# Substitutions in a minibinder against Adhaeribacter DinB

The target is the damage-inducible protein DinB from Adhaeribacter.

Target sequence: MDVLNQQYKLMQSARAVLFSYLDTVTIAHFTEELLTFGASSMRHLLVHTANTYQFWLGGFAQIQELPIIQPLTVININEVRRIFRDVNELTEKFLEHFQDKWLTPVIGEIPWRKTTKEATPLALFTHVITHECHHKGQVVSMSRQLGYTPPDSDLLRF

Starting binder sequence: GLSEEELYELYMAEYIEKQLPYAKAILRRKFKAAKVENIEEVIEGLVPKLRKAYKRDLKQIDGTQ

Modelled complex:
């Protein structure tokens, strides 16, 4: 309850550090597809992260239907910030809606698989925040490969 | 019954048809603001890449990566 809200605030804090760092990355590098990362770019992984929040917390959990954002329509980090403001609003709705129901499964649909699955709100939230951390690590590694020196973007920073 | 891949392809074909005009409209607005020349030719050149990206993006949401 309050714990999960505090966890999400830590995610937002680390995300802000990453985005400030990415302000220093050229648009050409931000959008460059790297074969070493399956032809993904930093742009692609950040938008994919947002889409994962929007599907699992919004669509699957039936809080708010938001369209999948095509990464190729996102041209810079400021647009990613706007996308994540929507993700924040959705996440806050999700956390408020499932107060005191974290372990009560919901049944959701995965339309492109024509299937339904059960998952607890706790599992859904845990999935999207750890998935974000996974891709943050990839984005940081991509930036190193392109010659940048990333700051510390861990959730705990002193 | 259809395989998982066949179901995905059928869903994706319908989804792309619905979404592609929206993606093109977004790009058109952004390219116009950036004063890109030959906007329609550039957008049409991106269509194959857009289609590939839509297929990849949905698979990634409930799968690896």
């Amino acid at each position: 309850m309050d714990v999960l809200n505090q966890q999400y605030k830590l995610m937002q804090s680390a995300r802000a550090v990453l985005f400030s760092y990415l302000d220093t990355v050229t648009i050409a590098h931000f959008t460059e597809e790297l074969l070493t990362f399956g032809a993904s770019s930093m742009r692609h992984l950040l938008v994919h992260t947002a889409n994962t929040y929007q599907f699992w917390l919004g669509g699957f959990a039936q809080i708010q239907e938001l369209p999948i954002i095509q990464p190729l329509t996102v041209i810079n980090i400021n647009e990613v910030r706007r996308i994540f403001r929507d993700v924040n609003e959705l996440t806050e709705k999700f956390l408020e809606h499932f107060q005191d129901k974290w372990l009560t499964p919901v049944i959701g649909e995965i339309p492109w698989r024509k299937t339904t699955k059960e998952a607890t709100p706790l599992a859904l939230f845990t999935h999207v925040i750890t998935h974000e951390c996974h891709h943050k690590g990839q984005v940081v590694s991509m930036s190193r490969q392109l010659g940048y020196t990333p700051p510390d973007s861990d959730l705990l920073r002193f | 019954g259809l395989s998982e891949e066949e179901l995905y392809e059928l869903y994706m074909a319908e989804y792309i048809e619905k979404q592609l005009p929206y993606a093109k409209a977004i790009l058109r607005r952004k390219f116009k603001a950036a004063k890109v020349e030959n906007i329609e030719e550039v957008i049409e050149g991106l269509v194959p890449k857009l289609r590939k990206a839509y297929k990849r993006d949905l698979k990634q949401i409930d799968g690896t990566q």

Every structure and effect described here is a computed prediction, and none rests on a binding measurement.

## Mutant 1: L7F

Predicted affinity rises with L7F, in the binder's first helix. Leu7 packs only against target Lys114, whereas Phe7 also reaches the neighboring loop residues Trp112 and Arg113. The broad ring plausibly covers more of the tryptophan and of the long basic side chains beside it. Elsewhere, binder Arg56 loses its hydrogen bond to target Ser40. This mutant becomes the template, the design on which further substitutions are made.

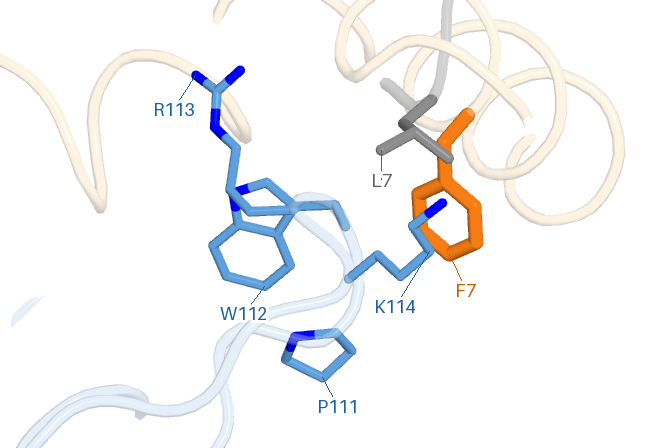
L7F beside target Pro111, Trp112, Arg113 and Lys114, with the old side chain in gray, the new one in orange and target residues in blue. In every panel, a dashed line is a polar contact in that particular model; the text goes by what most predictions agree on, which may be fewer bonds.

## Mutant 2: L58Y

L58Y, in the second helix, is disfavored by the calculation. Tyr58 packs against target Ile68 and Trp112, just as Leu58 does. Binder Glu4 even gains contact with target Arg113, and Arg56 recovers its bond to target Ser40, so the contacts do not explain the decline. A rigid ring with a polar tip may suit this nonpolar spot less well than leucine. The template keeps Leu58.

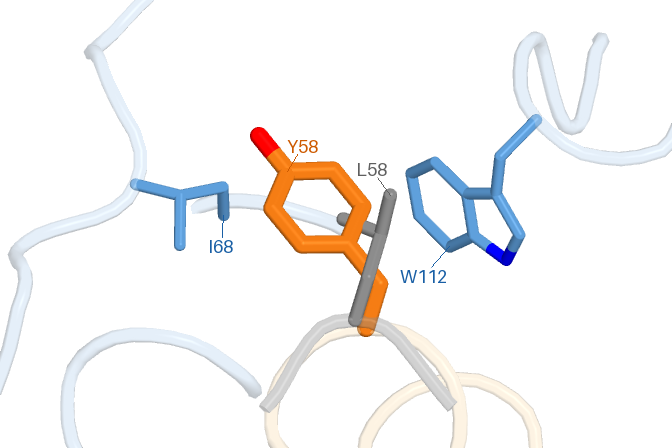
L58Y with target Ile68 and Trp112.

## Mutant 3: A23I

With A23I in the first helix, predicted affinity falls. Ala23 only grazes target Thr73, while Ile23 packs against both Thr73 and Gln70. At the same time, binder Tyr54 shifts from target Gln70 to Ile68. One reading is that the branched side chain crowds a spot that is already well filled. Ala23 stays.

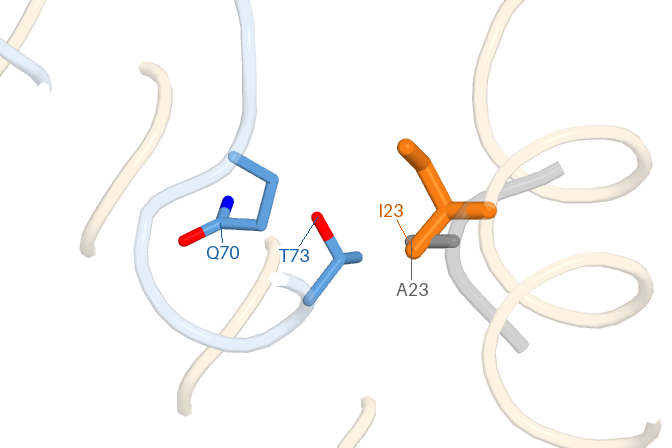
A23I with target Gln70 and Thr73.

## Mutant 4: L50N

L50N, in the second helix, makes predicted affinity fall sharply. Leu50 rests against target Gln70 and Leu72, but with asparagine the calculation cannot place the binder reliably, so there are no new contacts to read. A shorter, polar amide is probably a poor replacement for leucine against this nonpolar surface, and it may also weaken the binder's own helix. Leu50 is retained.

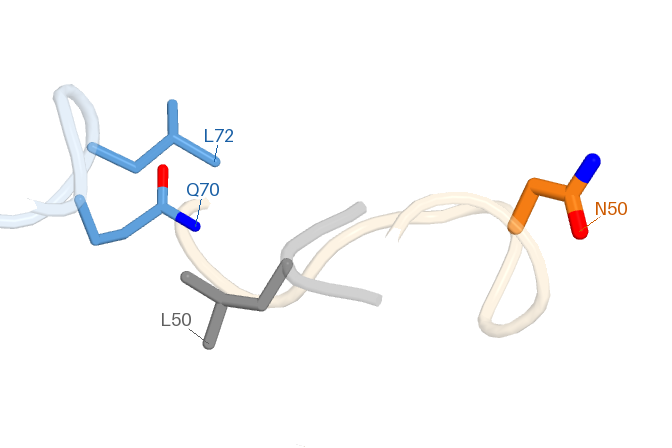
L50N, superimposed on the template's pose, with target Gln70 and Leu72.

## Mutant 5: Y8F, L50K and A53L

The combination of Y8F, L50K and A53L is strongly disfavored by the calculation. The binder adopts a different pose, in which Phe8 touches target His48, Thr52 and Phe55 as well as Trp112, the partner of Tyr8. In the second helix, Lys50 loses leucine's packing on target Gln70 and Leu72, and Leu53 makes no lasting contact where alanine lightly brushed those same residues.

Given mutant 4, the loss of Leu50 is a reasonable suspect, but the three effects cannot be separated. None of the substitutions is kept.

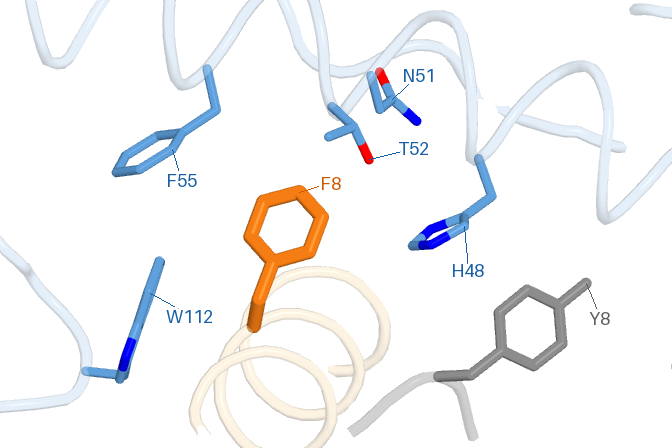
Y8F with target His48, Asn51, Thr52, Phe55 and Trp112, the old binder superimposed on the new pose.

## Mutant 6: Y54F

Predicted affinity is essentially unchanged by Y54F. Either ring in this second-helix position packs against target Gln70, which suggests that the hydroxyl contributes little. Binder Arg56 and Asp57 gain hydrogen bonds to target Ser40 and Gln70, respectively, without a net benefit. The template keeps Tyr54.

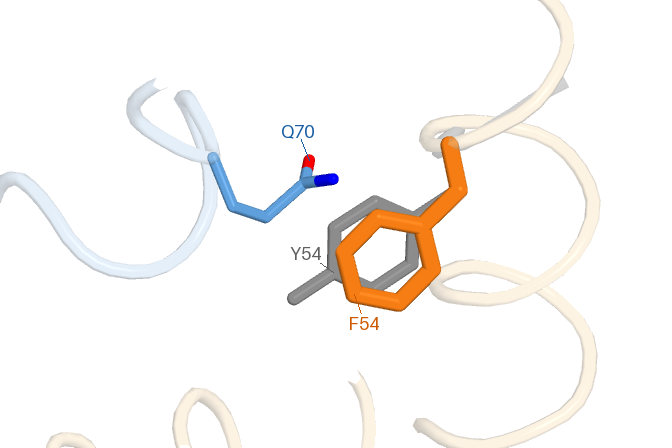
Y54F with target Gln70.

## Mutant 7: A23Y

A23Y brings a large fall in predicted affinity. In place of alanine's glancing touch on target Thr73, Tyr23 packs against Gln70 and Thr73 and hydrogen-bonds to the backbone of target Ile68. These contacts look attractive and do not account for the result. However, isoleucine is disfavored here and the larger tyrosine more so, which suggests limited room between the first helix and the target loop. Ala23 remains.

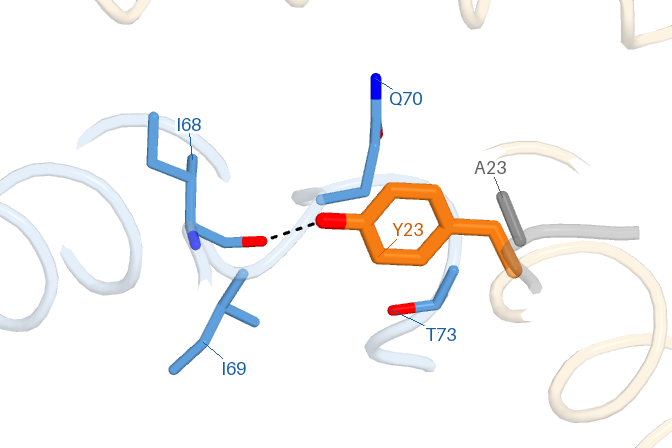
A23Y with target Ile68, Ile69, Gln70 and Thr73.

## Mutant 8: I26V, K49P and L50Q

When I26V, K49P and L50Q are made together, predicted affinity falls steeply. In the template, Ile26 packs on target Thr73, Lys49 forms a salt bridge with target Glu33 and touches Leu72, and Leu50 lies against target Gln70 and Leu72. The mutant has no dependable pose.

Valine shortens a packing side chain, proline removes a charge and can disrupt a helix, and glutamine makes position 50 polar again. Any of these could contribute, and all are discarded.

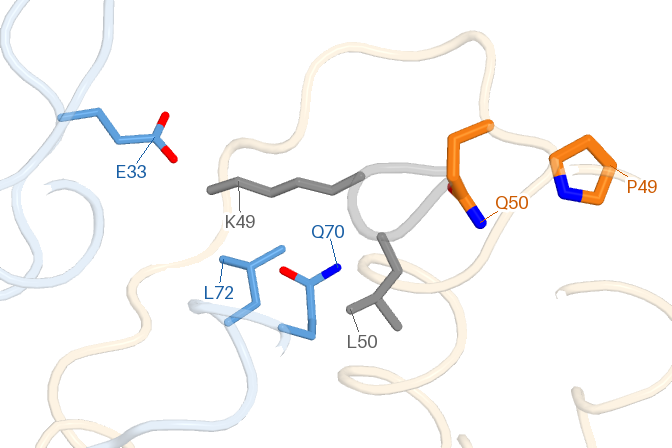
L50Q and K49P, superimposed on the template's pose, with target Glu33, Gln70 and Leu72.

## Mutant 9: R56Q, I61H and Q65M

The calculation disfavors the set of R56Q, I61H and Q65M. Arg56 packs on target His44 and hydrogen-bonds to it; Gln56 keeps the packing but bonds to target Ser40 and the Gly38 backbone instead. Ile61, late in the second helix, contacts target Asn51, Phe55, Ile68 and Trp112, and its backbone bonds to Trp56. His61 keeps Asn51 and Trp112 but otherwise turns toward target His48 and Thr52, hydrogen-bonding to the latter.

In the binder's tail, Met65 reaches target Trp56, Ile110 and Trp112, where glutamine has no stable partner. Among other shifts, binder Glu5 gains a salt bridge to target Arg113, Lys49 loses its bridge to Glu33, and Leu58 leaves Ile68. Lost nonpolar packing around position 61 may outweigh the gains, though no substitution is tested alone. The template is unchanged.

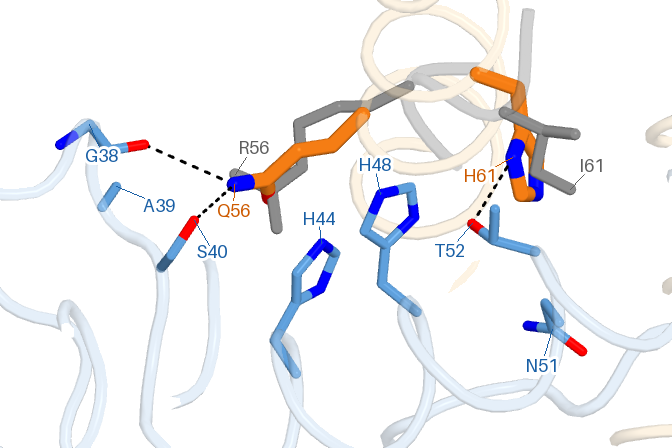
I61H and R56Q with target Gly38, Ser40, His44, His48, Asn51 and Thr52.

## Mutant 10: Y8M, L50E and L58Y

Predicted affinity falls a long way with Y8M, L50E and L58Y. No trustworthy pose emerges, so the fate of Tyr8's contact with target Trp112 and of the two leucines' packing is unknown. L58Y is already disfavored alone, and L50E puts a charge where leucine meets target Gln70 and Leu72. Both are plausible causes, while the effect of Y8M remains unclear. Nothing is carried forward.

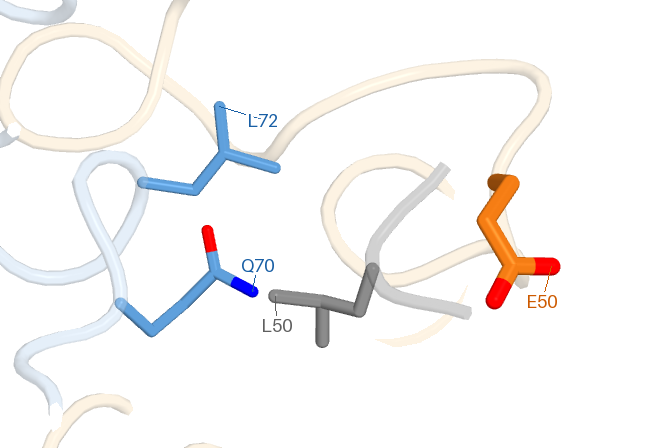
L50E, superimposed on the template's pose, with target Gln70 and Leu72.

## Mutant 11: Y11V, L27R and R56V

Together, Y11V, L27R and R56V are heavily disfavored by the calculation. The template's Tyr11 packs on target Pro111 and Trp112, Leu27 on target Thr73, and Arg56 on target His44, with a hydrogen bond. Again the mutant cannot be positioned with confidence. Two valines, which suit helices poorly, and a charge at a packing position offer possible explanations, but the blame cannot be assigned. The template stands.

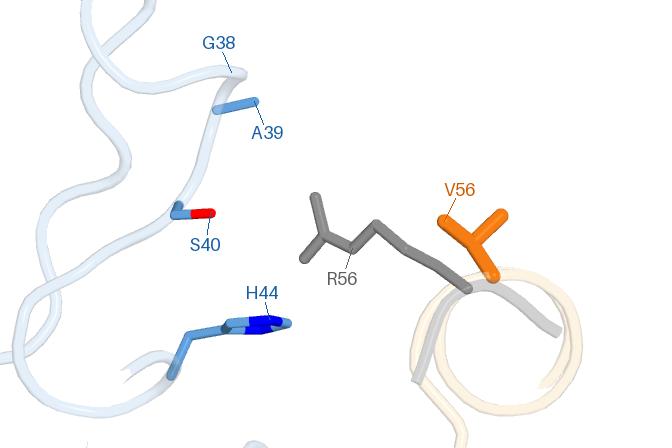
R56V, superimposed on the template's pose, with target Gly38, Ala39, Ser40 and His44.

## Mutant 12: F7P

F7P is favored by the calculation. Pro7 makes no lasting contact with the target, giving up phenylalanine's packing on Trp112, Arg113 and Lys114. Its neighbors take over: binder Tyr11 moves from target Pro111 onto Arg113 and Lys114, and binder Met12 meets target Trp112. Farther away, Lys49 loses target Glu33 and Leu72.

Both phenylalanine and proline improve on their predecessors, so what matters may be how the first helix as a whole covers this patch. Proline is also often easier to accommodate near the start of a helix. This mutant is the new template.

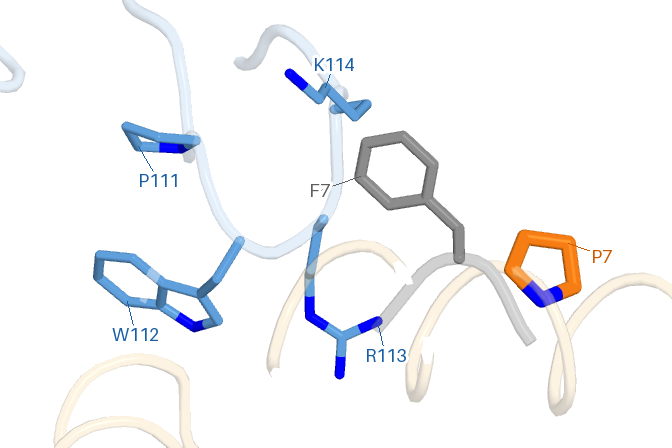
F7P with target Pro111, Trp112, Arg113 and Lys114.

## Mutant 13: D62Y

D62Y, at the end of the second helix, causes predicted affinity to fall sharply. Asp62 forms a salt bridge with target Arg113 and a hydrogen bond with Trp112, and packs against both. Tyr62 packs on target Phe55 and Trp112 but makes neither polar interaction. Binder Tyr8 also loses target Arg113, and Tyr11 slips from Arg113 and Lys114 back to Pro111. The carboxylate appears to organize this loop in a way that a neutral ring cannot. Asp62 is kept.

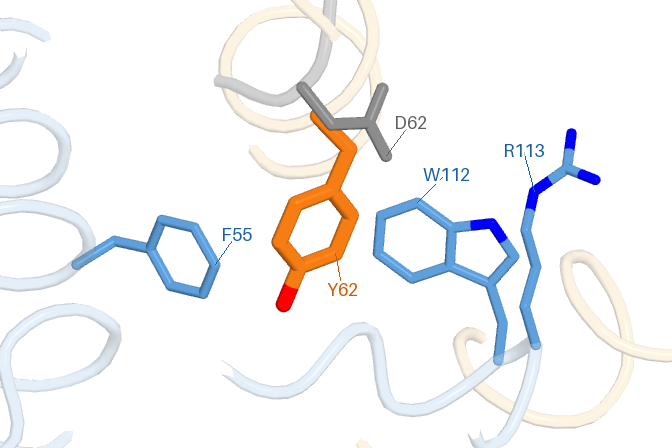
D62Y with target Phe55, Trp112 and Arg113.

## Mutant 14: R56Y

The calculation is about indifferent to R56Y. In the current template, Arg56 packs on target His44 and hydrogen-bonds to the backbone of Gly38 and Ala39. Tyr56 exchanges these contacts for a hydrogen bond to target Ser40. This polar loop seems to accept different partners without requiring a positive charge here. Arg56 stays.

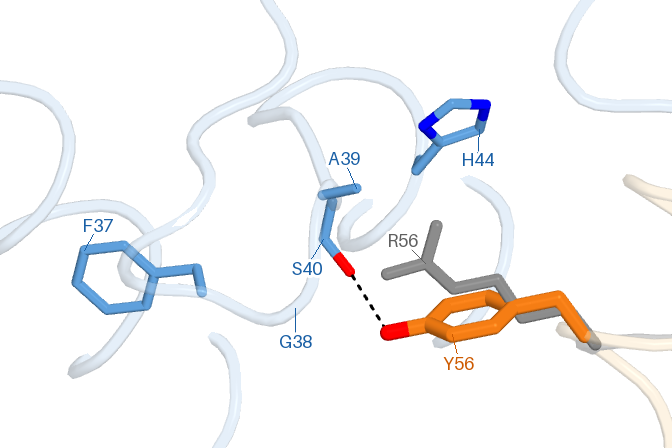
R56Y with target Phe37, Gly38, Ala39, Ser40 and His44.

## Mutant 15: Y11Q

Y11Q leaves predicted affinity about level. Tyr11 packs against target Trp112, Arg113 and Lys114, whereas Gln11 touches only Lys114. The contacts alone do not explain this tolerance, although the ring's extra packing may simply be worth little. The template retains Tyr11.

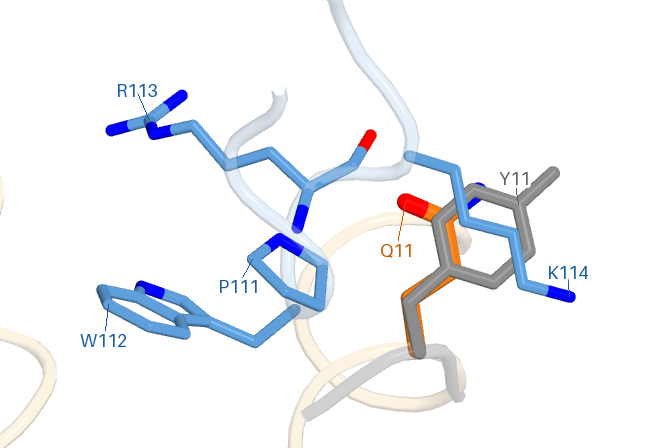
Y11Q with target Pro111, Trp112, Arg113 and Lys114.

## Mutant 16: P7L, A53I and Q60R

Predicted affinity rises when P7L, A53I and Q60R are combined. Leu7, like Pro7, has no persistent target contact. Ile53 packs against target Gln70, Pro71 and Leu72, which alanine only skims. Arg60 keeps glutamine's packing on target His48 and adds a hydrogen bond to Ser40. Binder Lys49 regains target Glu33 and Leu72, while Arg56 loses its packing on His44 and Asp57 lets go of His48.

Fuller nonpolar packing at position 53 and a longer polar reach at position 60 could both help, but neither is isolated. All three substitutions enter the template.

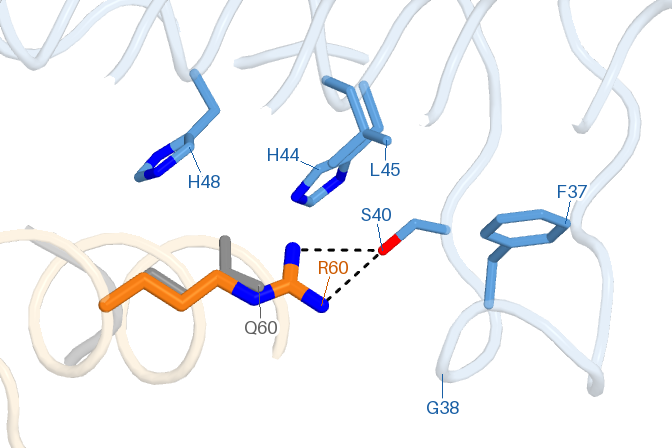
Q60R with target Phe37, Gly38, Ser40, His44, Leu45 and His48.

## The resulting design

Mutant 16 is the best design overall, with a confidently modelled interface and a predicted affinity far above the starting binder's. Position 7 has returned to leucine, so only A53I and Q60R distinguish it from the start.

Final binder sequence: GLSEEELYELYMAEYIEKQLPYAKAILRRKFKAAKVENIEEVIEGLVPKLRKIYKRDLKRIDGTQ

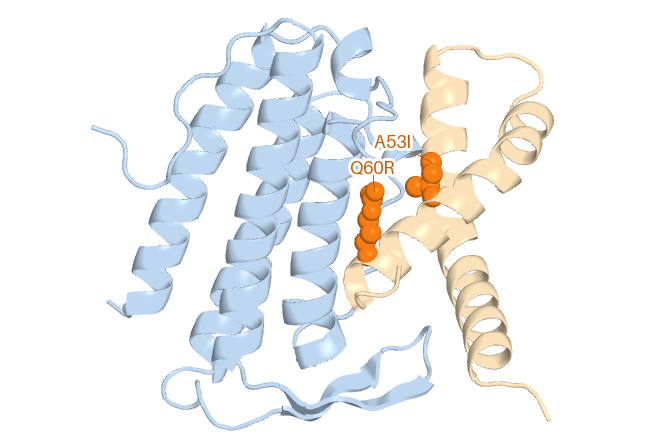
The final complex, with the target in pale blue, the binder in pale orange and side chains that differ from the start as orange spheres.

## What this target wants from a binder

Along the target loop from Ile68 to Thr73, the predictions favor well-fitted nonpolar side chains: leucine at binder positions 50 and 58, and a small alanine at 23. Ile53 adds packing in the best design, supported by Ile26, Leu27 and either tyrosine or phenylalanine at 54.

Around target Trp112 and Arg113, they favor keeping the acidic Asp62, with nonpolar Ile61 nearby against target Phe55 and Trp56. Binder Tyr8, Met12 and Tyr15 also cover Trp112. At the polar margins, the best model pairs binder Lys30 with target Glu79, Lys49 with Glu33, and Arg60 with Ser40, although these are not tested singly. Positions 7, 11 and 56 allow some variety.

The predictions argue against bulk at position 23, tyrosine at 58 or 62, and polar or charged residues at 50, where asparagine alone and every combination tried are strongly disfavored. In these models, added contacts are no guarantee of improvement, so each substitution is best judged along with what its neighbors gain and lose.